Student: How does an antibody grip a site where aromatic and aliphatic side chains lie among charged and polar ones? Our target is the Complex 1 LYR protein domain-containing protein from Auriculariopsis ampla, and our binder is an Fv.

Target: MPPMSGLQREVSALYRRALRMAARKDPAKRADWSTFVRYTFRTRAESVGPRDVGAIEYLMRQGRKQLELYEEESVRNCSVTSEMRAWDDAQRRRSPKDPQR

Starting Fv: VH: QVQLQQSGPDVVRPGVSVKISCKGSGYDFIISDIHWVKQSHAKSLEWIGVIYPNVDKAKYNQKFKGKAAITVDKSSSTAYLELARLTSEDSAIYYCASVEFLDGSEYWGQGTSVTVSS VL: DIVLTQSPATLSVTPGDSVSLSCRASQTIDSYLHWYQQKSHESPRLLIKYAKILESGIPSRFSGSGSGTDFTLSINSVETEDFGMYFCQQDYLVTYTFGAGTKLELK

Modelled complex:
């Protein structure tokens, strides 16, 4: 089995790459892209156990392919449901540094 | 339960167009990739293309450019495959399949039979 | 396009036999190879993803191996419900392709 710290670094790198992609979008669209990225990584990547190397490798391969699409210049808008936005708002309110708290 | 429900079979004349629907329920449609696959003679499978509903972008197998148009209606969680200027070679079963972003959960519709006859 | 060549075209077996199905790619596709089962009058069903990863709910008698260009689906002790078509599929390139299939049938 490969070391879990190596796989954790790869998942973290993919997540950081996805956040960079969101930050490069038009300022008016960045909030939606960021919500999409946080929602999908937290709800989908967290469902995978840290010892399940096969599932982690699958997530990484699938995620890289899909992220390459999102990084294309012609891909500008991202749809976010009210459910995703509510989830994201709830996560941000739990932060100790949240100004609203 | 996750379901991909496709429209019913069509028997059509050559030269017309057909539009097949694929309605998803019980999962996060917006973050799923929707693929279309053609099966001729119930044996050979050909990938037609994919649509990414959250960004409303489709990509196609070069063989099907000009023949197929893939669209989505996000408000109804429905993907569509339109086939233009049908010939007997378009007679096949057409499947939609949904693959969720990241976790890759995969679901298939029941298939839609298209028969082109004169 | 990447061509996937499956062999044999037909495999006749008795329940309880163990079998291996082959898929060969025209170029390296790393581990971007998936296996599907299709029974008569049904939609394809994903069995194995990325050459070796068993899909949830698939019996452990199914297994996959290989990388690069040569891939194998193995069925340990075939059961009567396993008869049908088996397809390999690659998603290494943008255009996905399928093999022509192997028919697994009762001897």
């Amino acid at each position: 089995m490969p070391p879990m710290s190596g796989l954790q670094r790869e998942v973290s790198a993919l997540y950081r790459r996805a956040l960079r992609m969101a930050a490069r979008k038009d300022p008016a669209k960045r909030a939606d892209w960021s919500t999409f990225v946080r929602y999908t990584f937290r709800t989908r990547a967290e469902s995978v156990g840290p010892r399940d190397v096969g599932a982690i490798e699958y997530l990484m391969r699938q995620g890289r392919k899909q992220l390459e699409l999102y990084e294309e210049e012609s891909v500008r808008n991202c749809s976010v449901t009210s459910e995703m936005r509510a989830w994201d708002d709830a996560q941000r309110r739990r932060s100790p540094k949240d100004p609203q708290r | 339960q996750v379901q991909l429900q496709q429209s019913g079979p069509d028997v059509v004349r050559p030269g017309v167009s057909v539009k097949i629907s694929c309605k998803g329920s019980g999962y996060d449609f917006i973050i799923s990739d929707i693929h279309w696959v053609k099966q001729s003679h119930a044996k050979s499978l050909e990938w037609i293309g994919v649509i990414y509903p959250n960004v409303d972008k489709a990509k196609y197998n070069q063989k099907f450019k000009g023949k197929a148009a893939i669209t989505v209606d996000k408000s109804s969680s429905t993907a569509y495959l339109e086939l233009a200027r049908l010939t007997s070679e378009d007679s096949a079963i057409y499947y939609c399949a949904s693959v969720e972003f990241l976790d890759g959960s995969e679901y298939w519709g029941q298939g839609t039979s298209v028969t082109v006859s004169s | 396009d990447i061509v996937l060549t499956q062999s044999p075209a037909t495999l006749s077996v008795t329940p309880g036999d163990s079998v291996s199905l082959s898929c060969r790619a025209s170029q390296t596709i790393d581990s971007y190879l998936h296996w599907y089962q299709q029974k008569s009058h049904e939609s394809p069903r994903l069995l194995i993803k990325y050459a070796k990863i068993l899909e949830s709910g698939i019996p452990s008698r199914f297994s996959g191996s290989g990388s690069g260009t040569d891939f194998t689906l193995s069925i340990n002790s075939v059961e009567t419900e396993d008869f049908g078509m088996y397809f390999c599929q690659q998603d290494y390139l943008v255009t996905y392709t399928f093999g022509a299939g192997t028919k697994l049938e009762l001897k």

Tutor: It has to cover the nonpolar parts of this mostly helical surface while finding partners for polar groups that lose their water. All structures and outcomes here are computed, with no experiment behind them. H: and L: mark the binder's heavy and light chains, target residues have no prefix, and numbering is sequential along each chain.

Student: With the starting Fv as the baseline, what does H:Gly104Asn do?

Tutor: It is predicted to be harmless but no better, so the baseline stays. In CDR-H3, the glycine backbone hydrogen-bonds to Tyr58. Asparagine rests against that tyrosine instead, apparently an even trade.

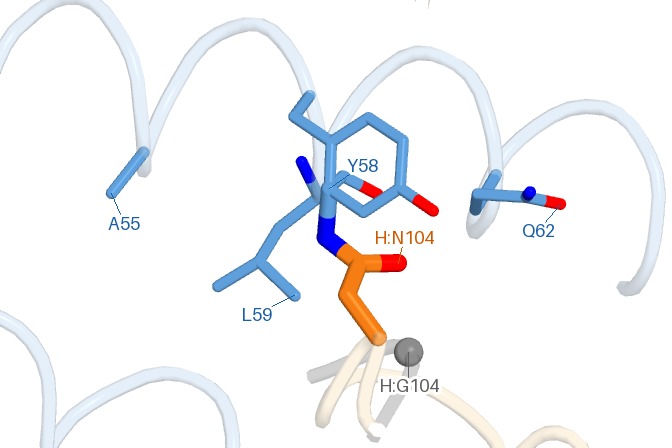
H:Gly104Asn near Tyr58, Leu59 and Gln62, with the old residue gray, the new one orange and the target blue. Here and below, any dashes link polar atoms that lie close in one sampled model; the text counts only contacts that most of the models share.

Student: What about H:Tyr52His?

Tutor: This is predicted to be helpful and becomes the baseline. Either ring at this CDR-H2 position lies against Leu69, while H:Lys59 loses its contact with that leucine. The contacts do not explain the gain.

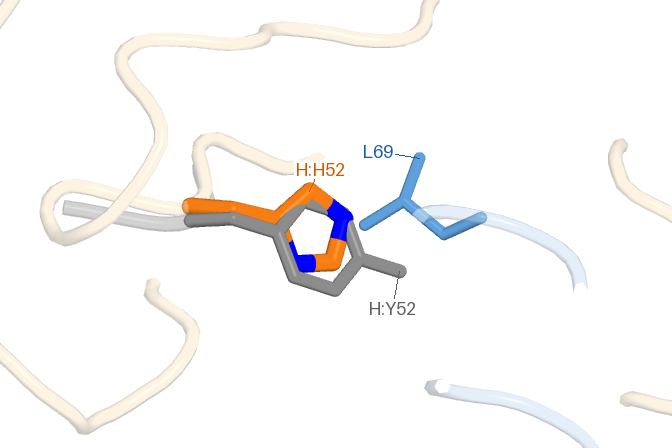
H:Tyr52His beside Leu69.

Student: And H:Gly104Asn on this baseline?

Tutor: Now it is predicted to destabilize the complex, and glycine stays. The backbone bond to Tyr58 disappears again, but asparagine settles against Ala55, and H:Phe101 reaches Gly63. Perhaps touching Ala55 compensates less well than touching Tyr58.

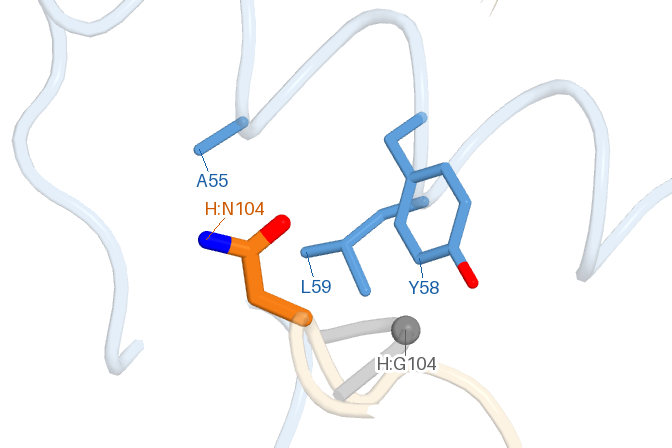
H:Gly104Asn near Ala55, Tyr58 and Leu59, with the old binder overlaid on the new pose.

Student: How does L:Tyr96Ala fare?

Tutor: The prediction is neutral, and the change is not kept. This CDR-L3 tyrosine only grazes Lys65, and alanine has no lasting contact, so there seems little to lose.

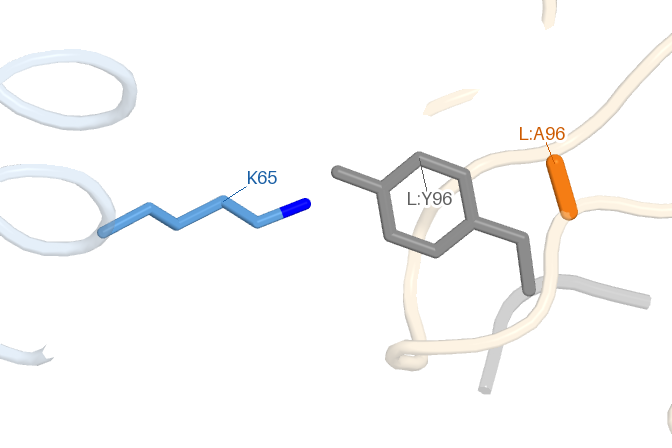
L:Tyr96Ala near Lys65.

Student: What happens with H:Asp33Asn?

Tutor: It is predicted to stabilize the complex greatly and is carried forward. In the outgoing baseline, this CDR-H1 aspartate has no stable partner, whereas asparagine hydrogen-bonds to Gln66. An amide can both donate and accept hydrogen bonds and costs less to bury than a carboxylate, which may explain the gain. Nearby residues add contacts with Leu69, Tyr70 and Met84, although some with Tyr58 and Arg61 go.

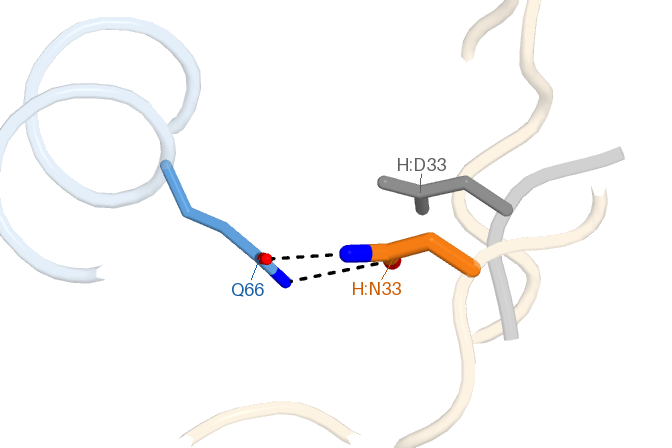
H:Asp33Asn beside Gln66.

Student: And H:Phe101Asn?

Tutor: That mutant is predicted to be harmful and is dropped. The CDR-H3 phenylalanine fits against Thr40, Gly63 and Gln66, while asparagine holds nothing steadily. A small polar group probably cannot replace the ring's broad surface. The salt bridge from H:Asp28 to Arg44 also breaks.

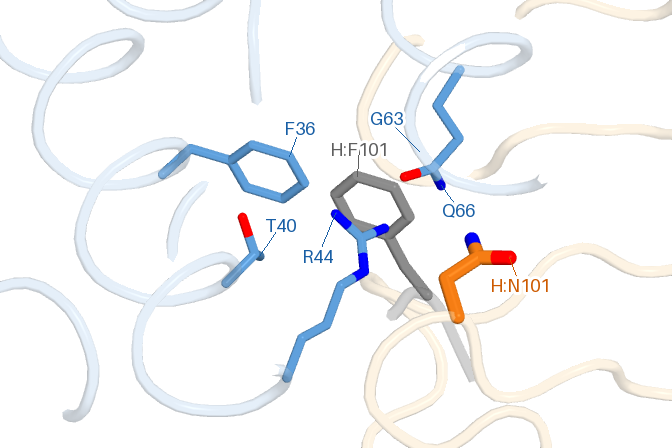
H:Phe101Asn among Phe36, Thr40, Gly63 and Gln66.

Student: What does H:Val55Ile/H:Asp103Ser/L:Ile53Tyr do?

Tutor: The combination is predicted to be helpful, making it the baseline. In CDR-H2, isoleucine keeps valine's contacts with Trp33, Tyr70 and Val75 and adds Leu69, plausibly filling that hydrophobic patch better. In CDR-H3, serine lies against Arg44, replacing aspartate's backbone hydrogen bond to Arg51. In CDR-L2, tyrosine covers Gly54 and Glu57 where isoleucine touches Gly54 and Ala55. No single change can take the credit.

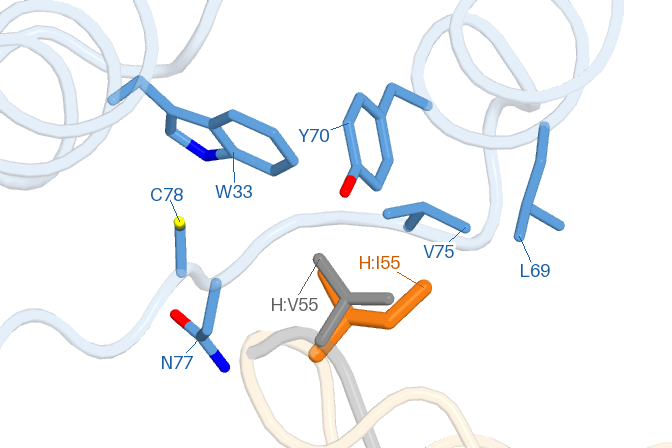
H:Val55Ile among Trp33, Leu69, Tyr70 and Val75.

Student: How about H:Glu100Asp/H:Phe101Leu/L:Tyr96Phe?

Tutor: Together they are predicted to destabilize the complex, so none is kept. The CDR-H3 glutamate forms a salt bridge with Arg44 that aspartate, a carbon shorter, fails to make. Leucine retains Phe36 and gains a backbone bond to Arg44, but gives up Thr40, Gly63, Gln66 and Tyr70. L:Phe96 has no lasting contact, and H:Asp28 lets go of Tyr39 and Arg44. Reach and shape may matter even in conservative changes, though the blame cannot be divided.

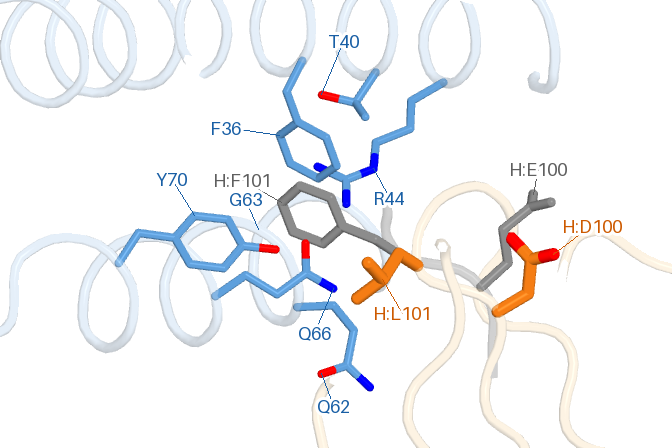
H:Glu100Asp/H:Phe101Leu near Phe36, Thr40, Arg44, Gln66 and Tyr70.

Student: What comes of H:His52Tyr/L:Tyr96Leu?

Tutor: This pair is predicted to stabilize the complex and becomes the baseline. Histidine by now hydrogen-bonds to Gln66; the restored tyrosine leans on it instead and keeps Leu69. Leucine loses the faint touch on Lys65, but the backbones of L:Asp91 and L:Tyr92 gain hydrogen bonds to Arg61, while H:Lys59 parts from Glu72. Since histidine is favored earlier, the gain may reflect the changed surroundings or an indirect effect of leucine on CDR-L3.

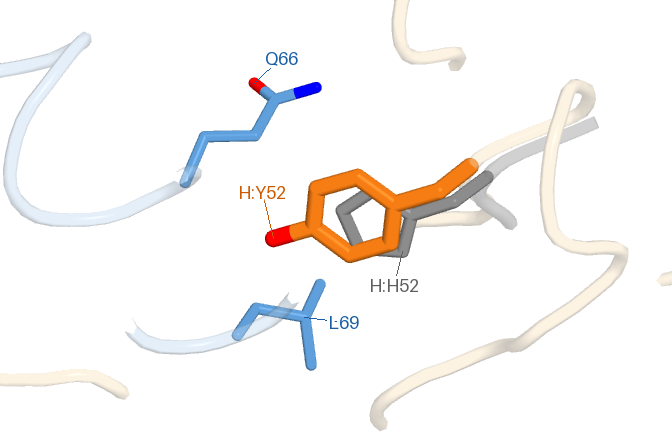
H:His52Tyr beside Gln66 and Leu69.

Student: And H:Gly104Thr/L:Tyr53Asp?

Tutor: It is predicted to be harmful, and the baseline holds. Glycine now only brushes Tyr58, and threonine meets Ala55. Aspartate keeps Gly54 but loses tyrosine's contacts with Val53 and Glu57. Less coverage, or an acid near Glu57, could be responsible, but so could replacing glycine.

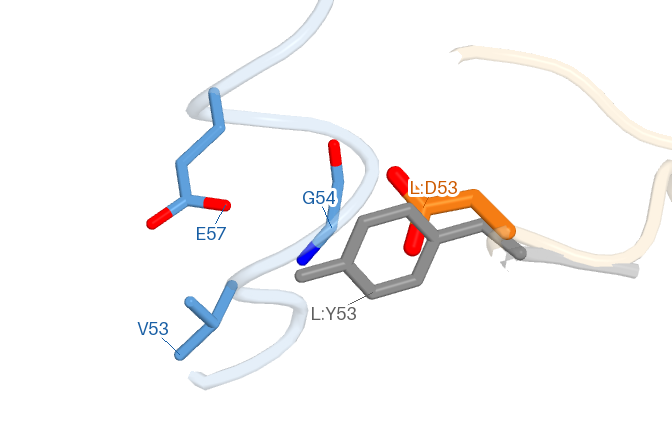
L:Tyr53Asp near Val53, Gly54 and Glu57.

Student: What about H:Gly104Arg/L:Asp91Asn?

Tutor: A less stable complex is predicted, so both are set aside. Arginine touches Ala55 and forms a salt bridge with Asp52. In CDR-L3, aspartate hydrogen-bonds to Gln62 and, through its backbone, to Arg61 and Lys65; asparagine bonds only to Lys65. The L:Tyr92 bond to Arg61 goes too. A new salt bridge evidently does not guarantee a net gain.

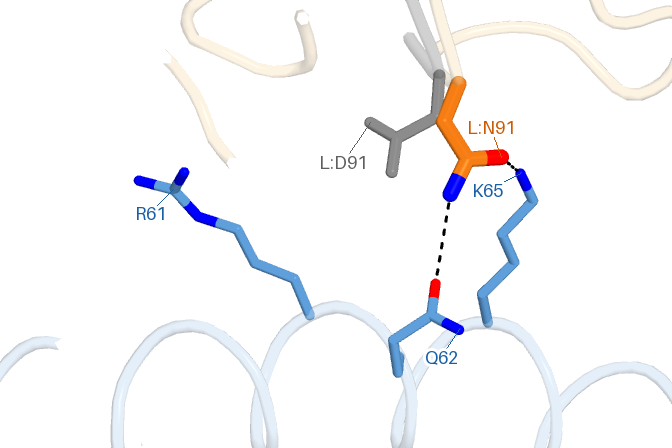
L:Asp91Asn near Arg61, Gln62 and Lys65.

Student: How does H:Glu100Leu turn out?

Tutor: It is predicted to be harmful, and glutamate stays. Glutamate lies along Arg44 and pairs with its charge, while leucine finds no stable contact. Together with the aspartate mutant, this suggests a need for both charge and length.

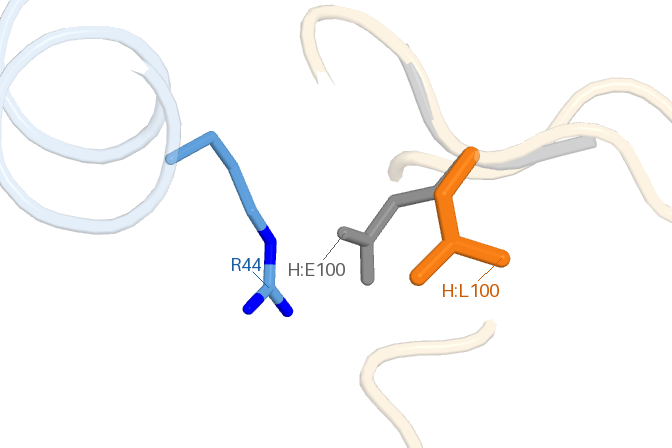
H:Glu100Leu beside Arg44.

Student: What does L:Tyr32Leu do?

Tutor: The change is predicted to be harmless, with no gain to carry forward. Both side chains sit against Arg61 from CDR-L1, so the ring seems dispensable. The CDR-L3 backbone bonds to Arg61 vanish without evident cost.

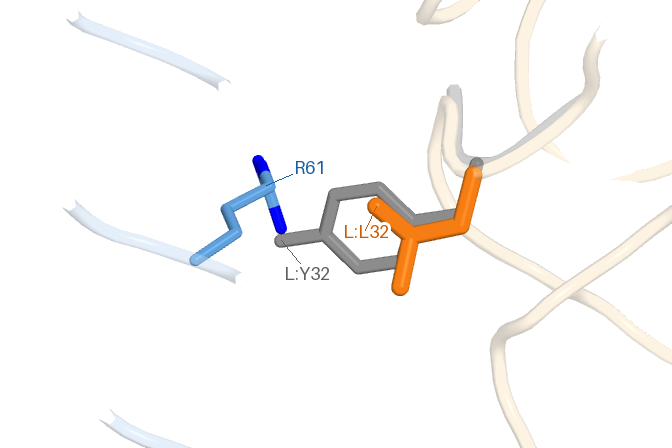
L:Tyr32Leu beside Arg61.

Student: And H:Ile30Val/H:Phe101Asn?

Tutor: This mutant is predicted to destabilize the complex severely and is discarded. The CDR-H1 isoleucine contacts Ser79, Thr81 and Met84, whereas valine merely skims Ser79. Asparagine hydrogen-bonds to Gln66 and, by its backbone, to Arg44, but abandons Phe36, Thr40, Phe41 and Tyr70. H:Asp28 also loses Tyr39 and Arg44. The polar bonds seem a poor substitute for nonpolar packing, though valine's share is uncertain.

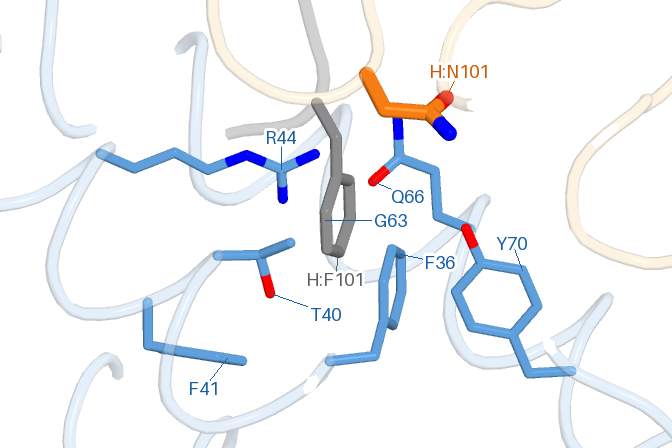
H:Phe101Asn among Phe36, Thr40, Phe41, Arg44, Gln66 and Tyr70.

Student: What happens with L:Tyr50Lys?

Tutor: Predicted stability is about the same, so tyrosine remains. From CDR-L2, it contacts Glu57, Tyr58 and Arg61 and hydrogen-bonds to Gln62. Lysine keeps Tyr58 and forms a salt bridge with Glu57, while other light-chain residues gather on Tyr58, possibly balancing the losses.

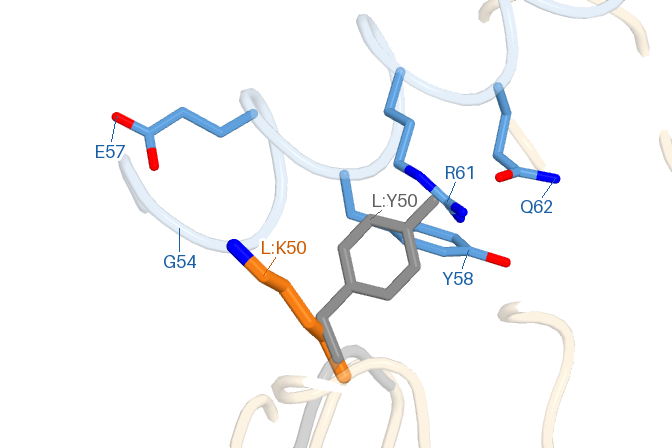
L:Tyr50Lys near Glu57, Tyr58, Arg61 and Gln62.

Student: Which design comes out best?

Tutor: The one carrying H:Asp33Asn/H:Val55Ile/H:Asp103Ser/L:Ile53Tyr/L:Tyr96Leu, with H:Tyr52 restored. Its interface is confidently modelled, and its complex is predicted to be far more stable than the starting one.

Final Fv: VH: QVQLQQSGPDVVRPGVSVKISCKGSGYDFIISNIHWVKQSHAKSLEWIGVIYPNIDKAKYNQKFKGKAAITVDKSSSTAYLELARLTSEDSAIYYCASVEFLSGSEYWGQGTSVTVSS VL: DIVLTQSPATLSVTPGDSVSLSCRASQTIDSYLHWYQQKSHESPRLLIKYAKYLESGIPSRFSGSGSGTDFTLSINSVETEDFGMYFCQQDYLVTLTFGAGTKLELK

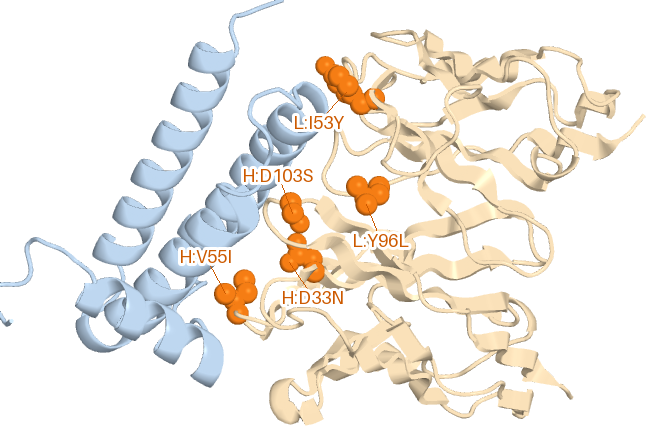
The final complex, with the target pale blue, the binder pale orange and side chains that differ from the start as orange spheres.

Student: So what does this target want from a binder?

Tutor: The predictions favor an aromatic ring, H:Phe101, against Phe36, Phe41 and Tyr70; a long acid, H:Glu100, for Arg44; and a neutral amide, H:Asn33, facing Gln66. They also favor designs with hydrophobic bulk at H:Ile30 and H:Ile55 and a broad ring at L:Tyr53, although that evidence comes only from combined changes. L:Tyr32, L:Tyr50 and light-chain position 96 appear more tolerant.

They argue against a small polar residue replacing H:Phe101 and against shortening or neutralizing H:Glu100. H:Gly104 is best left alone, since no mutant with a side chain there is predicted to be helpful.